Editing a nanobody against a clostridial CdiA-CT RNase A domain protein

A tryptophan, the only one in the target sequence, sits in a helix at the site explored here, alongside several strands and loops. The target is a bacterial CdiA-CT RNase A domain-containing protein from Clostridium, possibly just one domain of it, and the binder is a 126-residue nanobody. All structures and binding outcomes here are computed, and none has been measured.

Target sequence: MDEELLQRLASNSKITATSIFTDDIMADFVVNSALKDSGNVTKINNWLSNGEKGNLPISYTGDKIIGRGVQQGSNVVENFKNAKIILKNNGKGGFNILTSYPAK

Starting nanobody: QVQLVESGGGSVQAGGSLRLSCAASGNTFSIKLMGWFRQAPGKEREGVAALNTDDGTTYYADSVKGRFTVSLDNAKNTVYLQMNSLKPEDTALYYCAATNDDDDLNPFNPLLYSYWGQGTQVTVSA

Folding the sequences together gives this model.
């Protein structure tokens, strides 16, 4: 995990940070939990009903480590308990998950 | 529901200055991060400067540090980009962007931003 994060930063000088979930099971859990969160559900419903075409970021807040990340120019990998999920409006009254990643 | 309108673009000789403005209107109460991006022909869109509207924290790309200043006028819901010591490589279409979320780790991730302006052209001649 930490080696992969450092390789991602080393291989791409244009990114300022990178993060990864501990595994795919954790990633699925985080995304599904975020989509069920009542505050996020309200944001999603408003976004869809208003016909907004831009992406919608929603948050997952947790109490245990779900991933790790590192900033450009640092060798210090940090633990993260939170995540961001970016939604894209599909134009048909729903959305797709564009990306998700652990975040501070 | 948020609209962003940029202004202040134009042509200037190298070493000159321009000030870009981005007026936000609509449901602006929940905006937490406002930023400036730019895209030159044949290049990827890149972050230039951003401002956290809650605590005033500013972020700058290394290529513009010391030359550009981002600021916010809360009374007018307007963010500014003061561009000094302009270089030909600053030539680009400049976009204002805003989001209801923040990301201290990646303030220049364009996927984070929900609202975008139409862009204003900045051209810097040698």
């Amino acid at each position: 995990m930490d080696e992969e994060l450092l390789q991602r930063l080393a291989s791409n000088s244009k990114i300022t940070a990178t993060s990864i979930f501990t595994d795919d099971i954790m990633a699925d859990f985080v995304v599904n939990s975020a989509l069920k969160d009542s505050g996020n559900v309200t944001k999603i419903n408003n976004w869809l009903s208003n016909g907004e075409k831009g992406n919608l970021p929603i948050s997952y807040t947790g109490d245990k480590i779900i991933g790790r990340g590192v900033q450009q120019g640092s060798n210090v990998v940090e633990n993260f308990k939170n995540a961001k999920i970016i939604l894209k409006n599909n134009g048909k009254g729903g959305f797709n998950i564009l990306t998700s990643y652990p975040a501070k | 529901q948020v609209q962003l309108v940029e202004s202040g673009g134009g042509s200037v000789q190298a070493g000159g200055s321009l000030r870009l403005s981005c007026a936000a209107s609509g449901n602006t109460f929940s905006i937490k991060l406002m930023g400036w991006f730019r895209q030159a022909p044949g290049k990827e869109r890149e972050g230039v400067a951003a401002l956290n509207t809650d605590d005033g924290t500013t972020y700058y790309a290394d290529s513009v540090k010391g030359r550009f200043t981002v600021s916010l006028d809360n009374a007018k819901n307007t963010v500014y980009l003061q561009m000094n010591s302009l270089k030909p490589e600053d030539t680009a279409l400049y976009y204002c962007a805003a989001t209801n979320d923040d990301d201290d780790l990646n303030p220049f991730n364009p996927l984070l931003y929900s609202y975008w302006g139409q862009g204003t052209q900045v051209t810097v001649s040698a």

Residues are numbered sequentially along each chain, without an antibody numbering scheme. Each design is built from, and compared with, the best so far, called the incumbent. Edited residues belong to the nanobody and lie in its CDR3 loop unless noted; the residues they touch belong to the target.

1. Q: The starting nanobody cannot be placed reliably on the target, so its contacts are unknown. Would you expect Thr57→Ser, in CDR2, with Asn109→Asp to destabilise the complex? A: Yes, it is predicted to be less stable. The placement stays uncertain, leaving no contacts to explain why, and the starting design remains the incumbent.

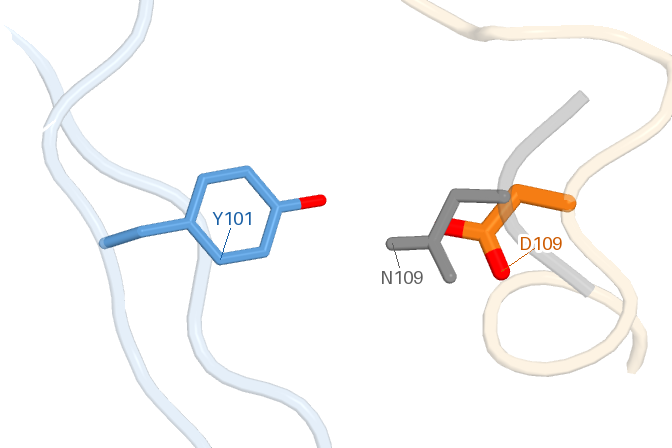
Asn109→Asp with target Tyr101; close-ups show the old side chain in gray, the new one in orange and target residues in blue. Here and below, any dashes link polar atoms that lie close in one sampled model; only those that persist from model to model count as bonds in the text.

2. Q: Ser114 likewise has no known partner. True or false: Ser114→Arg changes binding very little. A: False; predicted binding improves greatly, and this design becomes the incumbent. The nanobody now has a definite position, with Arg114 forming a salt bridge to target Glu52 and lying against Asn55 and Leu56. A long, positive side chain probably anchors the loop in a way that short, neutral serine cannot.

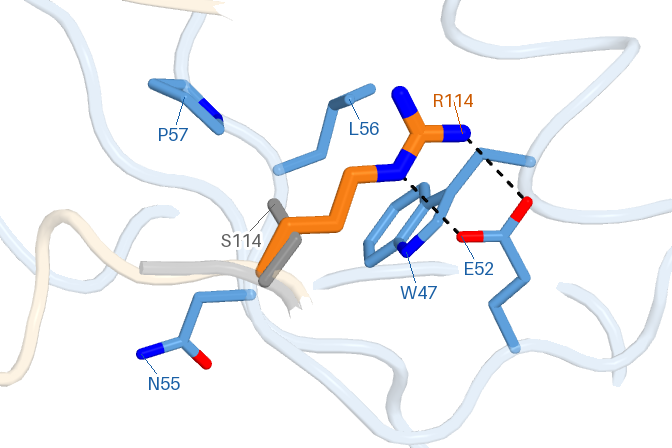
Ser114→Arg with target Trp47, Glu52, Asn55, Leu56 and Pro57.

3. Q: Asp103 hydrogen-bonds to target Tyr101. Leu105 makes a backbone hydrogen bond to Thr16 and nestles among Ala17, Gln71, Phe80 and Lys104. Does Asp103→Gln with Leu105→Lys favour binding or disfavour it? A: It strongly disfavours predicted binding, and no reliable arrangement remains. Lysine may suit a partly hydrophobic spot beside target Lys104 poorly, but losing the aspartate could matter too.

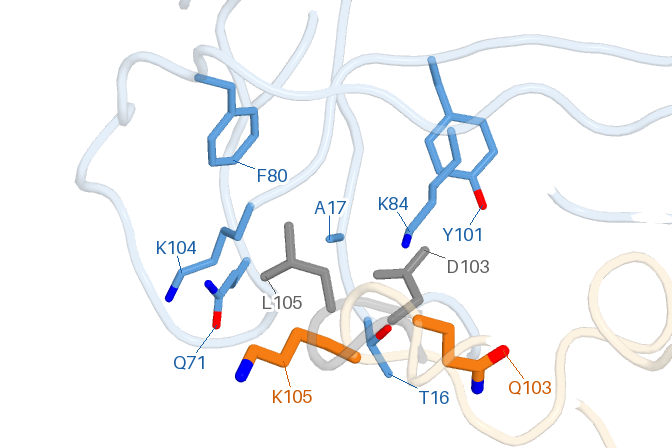
Leu105→Lys and Asp103→Gln with target Thr16, Gln71, Phe80, Tyr101 and Lys104.

4. Q: Thr99 grazes target Pro57, and Leu112 rests against it. What does Thr99→Gly with Leu112→Phe do to binding? A: It weakens predicted binding sharply, and the nanobody's position becomes uncertain. Glycine may loosen the base of the loop, or phenylalanine may crowd the proline; this pair cannot tell us which.

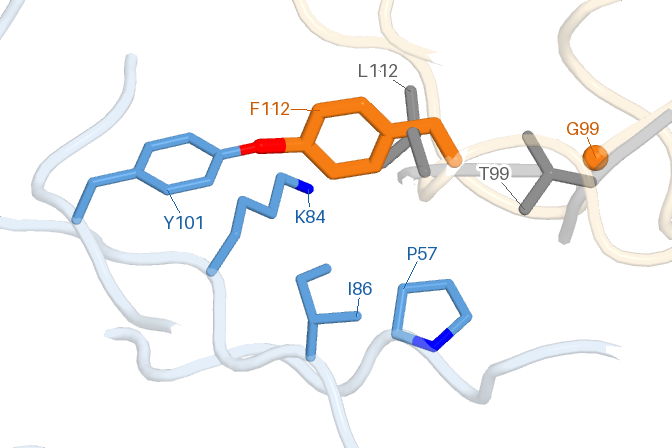
Leu112→Phe and Thr99→Gly with target Pro57, Lys84, Ile86 and Tyr101.

5. Q: Leu111 makes a backbone hydrogen bond to target Asn55 and touches Leu98. Would you expect Leu111→Asn to destabilise the complex? A: No, predicted stability stays about the same, and the edit is not kept. Asparagine preserves both contacts. A backbone bond needs no particular side chain, which probably explains the tolerance.

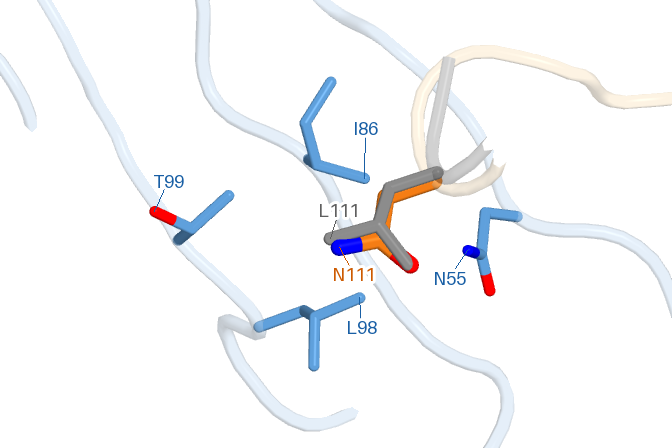
Leu111→Asn with target Asn55, Ile86, Leu98 and Thr99.

6. Q: Asn100 lies against target Pro57, while Asp102 has a backbone hydrogen bond to Lys84. True or false: Asn100→Ile with Asp102→Trp changes binding very little. A: False; predicted binding deteriorates badly, with no dependable model of the complex. Both replacements are bulkier and more hydrophobic, and either might distort this stretch of the loop.

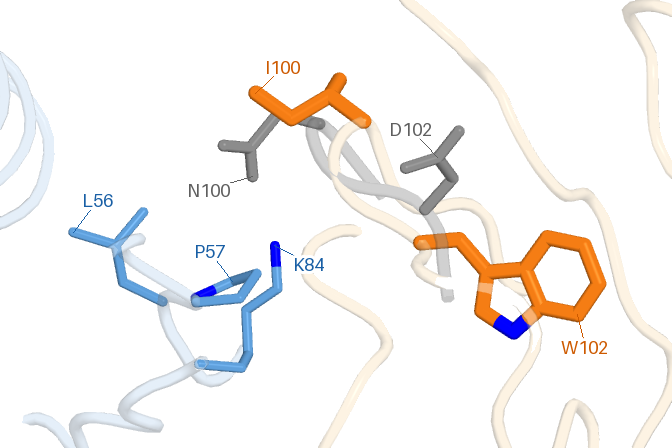
Asn100→Ile and Asp102→Trp with target Leu56, Pro57 and Lys84.

7. Q: Asp102 holds target Lys84 by a backbone bond, and Arg114 pairs with Glu52. Does Asp102→Gly with Arg114→Ala favour binding or disfavour it? A: The prediction is heavily against it, and the nanobody loses its defined position. Alanine cannot make the salt bridge, a plausible cause, although glycine's flexibility may contribute.

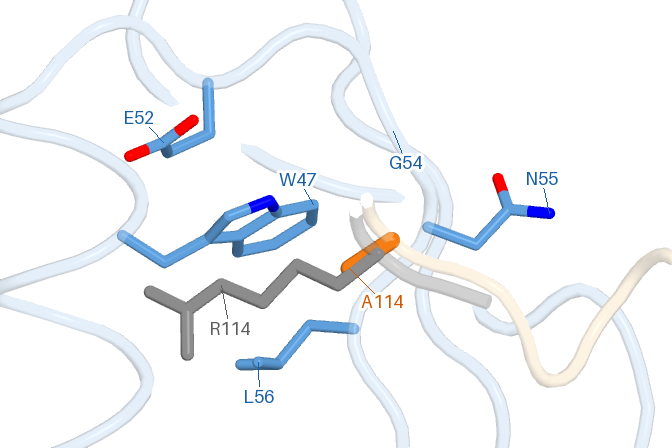
Arg114→Ala with target Trp47, Glu52, Gly54, Asn55 and Leu56.

8. Q: Leu112 sits against target Pro57, and Arg114 meets Glu52, Asn55 and Leu56. What does Leu112→Phe with Arg114→Ala do to binding? A: Predicted binding becomes much weaker, and the placement is again unreliable. Each edit has now appeared in two poor designs, but never alone, so their shares of the damage are unknown.

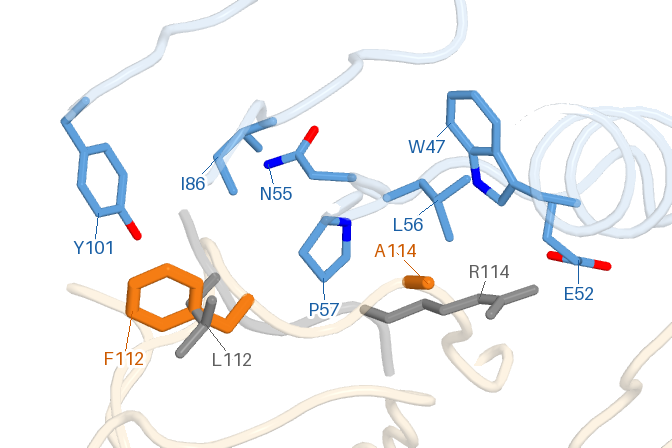
Arg114→Ala and Leu112→Phe with target Glu52, Asn55, Leu56, Pro57 and Ile86.

9. Q: Asn109 only brushes target Tyr101, as Tyr113 does Asn55. Would you expect Asn109→His with Tyr113→Val to destabilise the complex? A: No, computed stability is about level, and the incumbent stays. His109 leans on Tyr101, Val113 still just reaches Asn55, and the nanobody's Leu112 picks up Ile86. Swapping such marginal contacts seems to matter little in this arrangement.

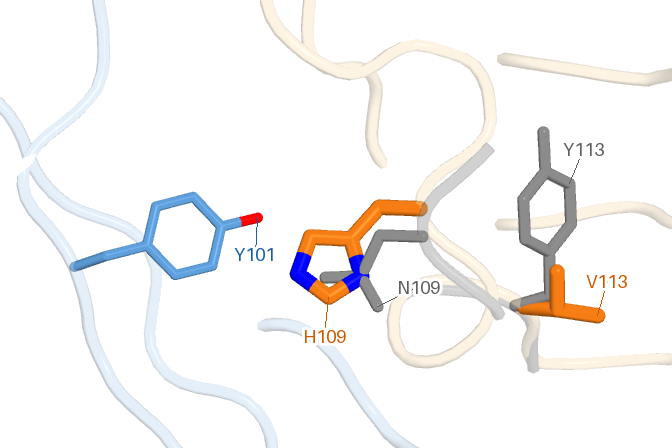
Tyr113→Val and Asn109→His with target Tyr101.

10. Q: Pro107 skims target Thr16, and Arg114 has its salt bridge to Glu52. True or false: Pro107→Gly with Arg114→Tyr changes binding very little. A: False; predicted binding falls steeply, and no trustworthy placement emerges. Tyrosine offers size without positive charge, while glycine removes proline's restraint on the backbone. Either loss could be responsible.

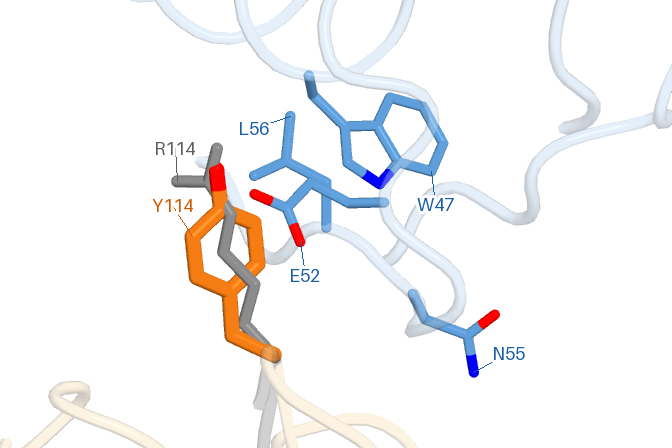
Arg114→Tyr with target Trp47, Glu52, Asn55 and Leu56.

11. Q: Leu105 bonds through its backbone to target Thr16 and touches Ala17, Gln71, Phe80 and Lys104. Asn106 hydrogen-bonds to Thr16 and the backbone of Ala17. Does Leu105→Ser with Asn106→Phe favour binding or disfavour it? A: It favours predicted binding, and both edits enter the incumbent. The nanobody shifts. Ser105 touches Gln71 and hydrogen-bonds to the backbones of Gln72 and Lys104, while Phe106 spreads across Ala17, Thr18, Ser19, Tyr101 and Ala103. The nanobody's Pro107 and Phe108 gain Gln72, and its Asp103 gains Lys84, though its residues 101 to 103 lose hydrogen bonds to Ser59, Lys84 and Tyr101. The small serine may let the ring settle in, but neither edit can be credited separately.

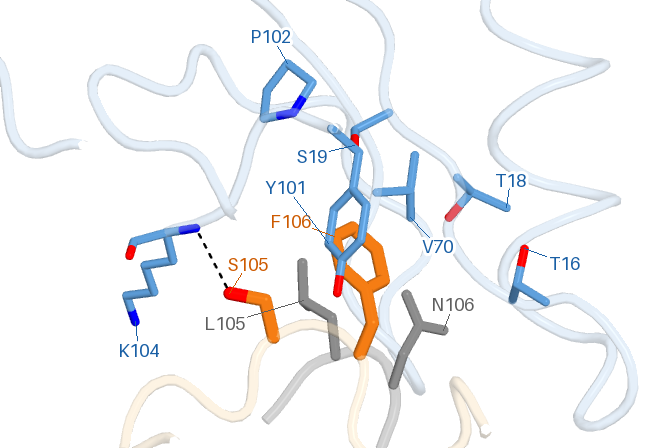
Asn106→Phe and Leu105→Ser with target Thr16, Thr18, Ser19, Val70, Tyr101 and Lys104.

12. Q: Arg114 still pairs with target Glu52 and touches Leu56. What does Arg114→Glu do to binding? A: It weakens predicted binding. Glu114 reaches Pro57, and the nanobody's Tyr59 gains Gln72, but a negative charge now sits near Glu52. Trading attraction for repulsion is the likely cost.

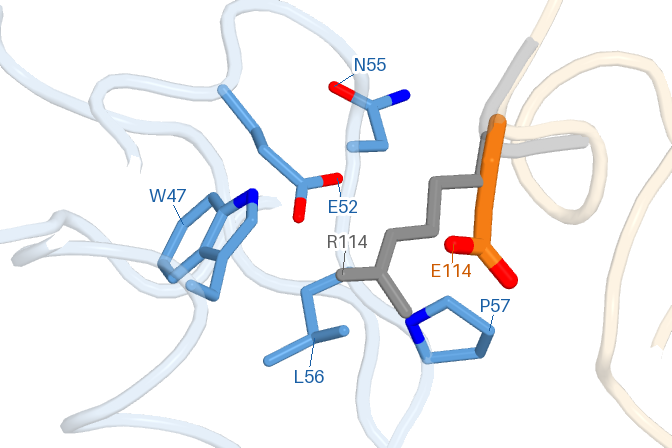
Arg114→Glu with target Trp47, Glu52, Asn55, Leu56 and Pro57.

13. Q: Asn109 now rests on target Thr16 and hydrogen-bonds to Tyr101. Would you expect Asn109→Thr to destabilise the complex? A: Yes, modelled stability drops. Thr109 keeps no lasting contact with the target, probably because its shorter, branched side chain cannot reach as far. Histidine, tolerated earlier in another arrangement, did reach Tyr101.

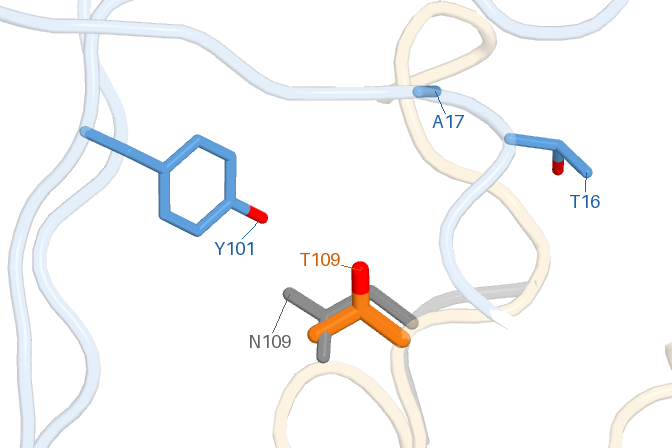
Asn109→Thr with target Thr16, Ala17 and Tyr101.

14. Q: Ser105 touches target Gln71 and bonds to the backbones of Gln72 and Lys104. True or false: Ser105→Arg changes binding very little. A: False; binding is predicted to be far poorer, and the complex can no longer be modelled reliably. Arginine is probably too large for serine's niche, and it brings positive charge towards target Lys104, as lysine did in design 3.

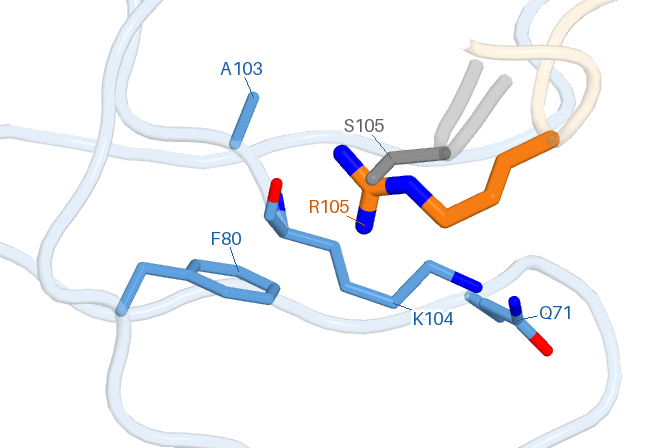
Ser105→Arg with target Gln71, Phe80, Ala103 and Lys104.

15. Q: Ser105 sits beside target Gln71, and Phe106 covers Ala17, Thr18, Ser19, Tyr101 and Ala103. Does Ser105→Tyr with Phe106→Leu favour binding or disfavour it? A: It disfavours predicted binding by a wide margin. The nanobody shifts, with Tyr105 touching Ala17, Gln71, Phe80 and Lys104 and bonding to the backbones of Thr18 and Val70. Leu106 retains only Ala17 and Tyr101, and the nanobody's Pro107 and Phe108 lose Gln72. The tyrosine's contacts apparently cannot make up for what its neighbours surrender.

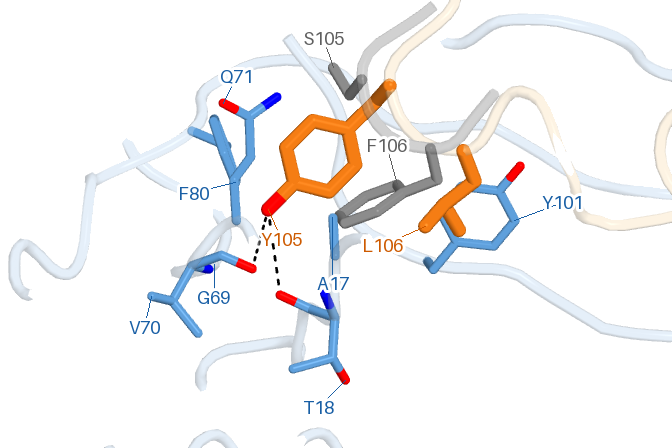
Ser105→Tyr and Phe106→Leu with target Ala17, Thr18, Val70, Gln71, Phe80 and Tyr101.

16. Q: Asp102 now only grazes target Lys84, while Leu111 keeps its backbone bond to Asn55 and its contact with Leu98. What does Asp102→Val with Leu111→Asn do to binding? A: It strengthens predicted binding, and both edits join the incumbent. Val102 restores the backbone bond to Lys84, and Asn111 adds Ile86 to leucine's contacts. The nanobody's Asn100 meets Pro57, and its Asp101 and Asp103 regain hydrogen bonds to Ser59 and Tyr101. Valine may steady the backbone here. Leu111→Asn alone was neutral, but on an earlier incumbent, so the credit remains uncertain.

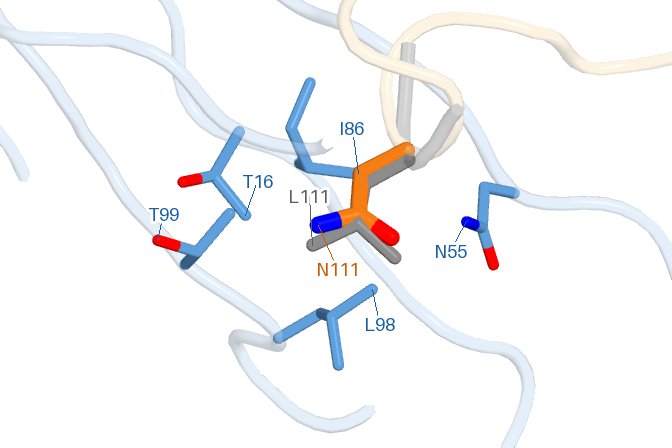
Leu111→Asn with target Thr16, Asn55, Ile86, Leu98 and Thr99.

17. Q: Arg114 bridges to target Glu52 and lies along Asn55 and Leu56. Would you expect Arg114→Asn to destabilise the complex? A: Yes, the predicted loss is large. Asn114 bonds to the backbone of Asn55, but the salt bridge is gone, and the nanobody's Asn100 and Asp101 lose Pro57 and Ser59. Glutamate cost less, albeit on a different incumbent, so length may matter here as well as charge.

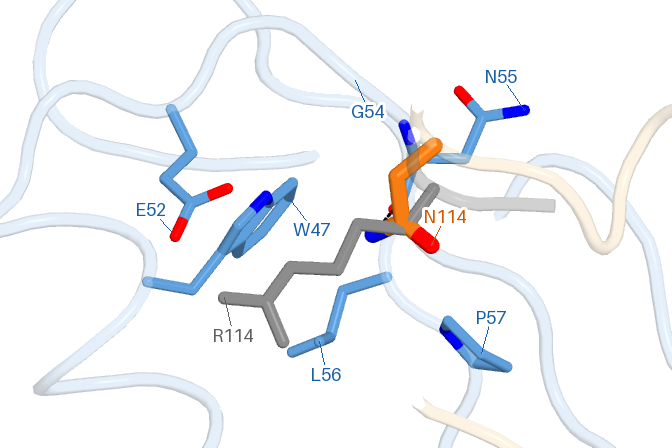
Arg114→Asn with target Trp47, Glu52, Asn55, Leu56 and Pro57.

18. Q: Asn100 touches target Pro57, and Phe108 touches Gln72. True or false: Asn100→Arg with Phe108→Val changes binding very little. A: False; computed binding worsens greatly. Neither new residue holds a steady contact, and the nanobody shifts. Its Ser105 and Phe106 pick up Thr16 and Ile15, but it loses hydrogen bonds to Ser59 and Gln71 and the contact between its Asp103 and Lys84. Arginine may be too long or valine too short; the pair leaves that open.

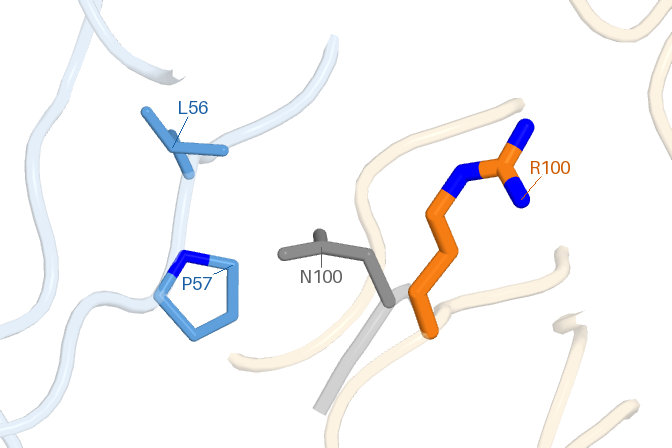
Asn100→Arg with target Leu56 and Pro57.

The best design overall is design 16, which carries Asp102→Val, Leu105→Ser, Asn106→Phe, Leu111→Asn and Arg114 in place of serine. It has a confidently modelled interface and far better predicted binding than the start.

Final nanobody: QVQLVESGGGSVQAGGSLRLSCAASGNTFSIKLMGWFRQAPGKEREGVAALNTDDGTTYYADSVKGRFTVSLDNAKNTVYLQMNSLKPEDTALYYCAATNDVDDSFPFNPNLYRYWGQGTQVTVSA

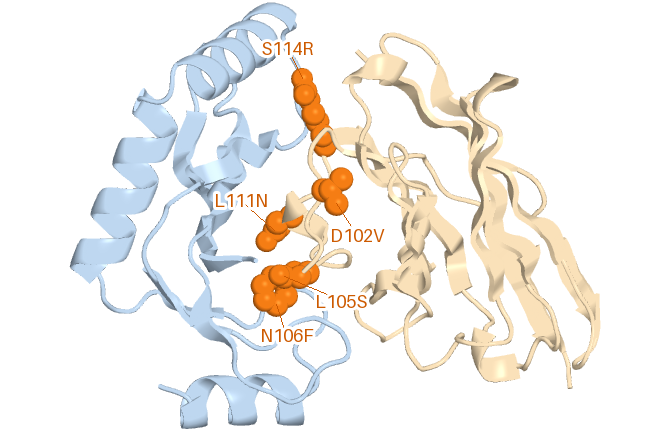
The whole final complex, with the target in pale blue, the nanobody in pale orange and side chains that differ from the start as orange spheres.

What does this target want? The predictions favour an interface carried by CDR3, most clearly through a long, positive arginine at 114 facing target Glu52. They also favour a small serine at 105 beside Gln71, paired with an aromatic ring at 106 spanning Ala17 to Ser19, Val70, Phe80, Tyr101 and Ala103. At 109, they prefer a side chain that reaches Tyr101, as asparagine does.

Valine at 102 and asparagine at 111 are favoured together, making backbone bonds to target Lys84 and Asn55. In support, the nanobody's Asp101 forms a salt bridge to Lys84, its Asp103 bonds to Tyr101, its Asn100 and Leu112 touch Pro57, and its Pro107 and Phe108 touch Gln72, though none was edited alone.

The predictions argue against short, neutral or acidic residues at 114, long positive ones at 105, and threonine at 109. More tentatively, since these changes came only in pairs, they discourage extra bulk at 100 or 112, smaller side chains at 106 or 108, and new glycines in the loop.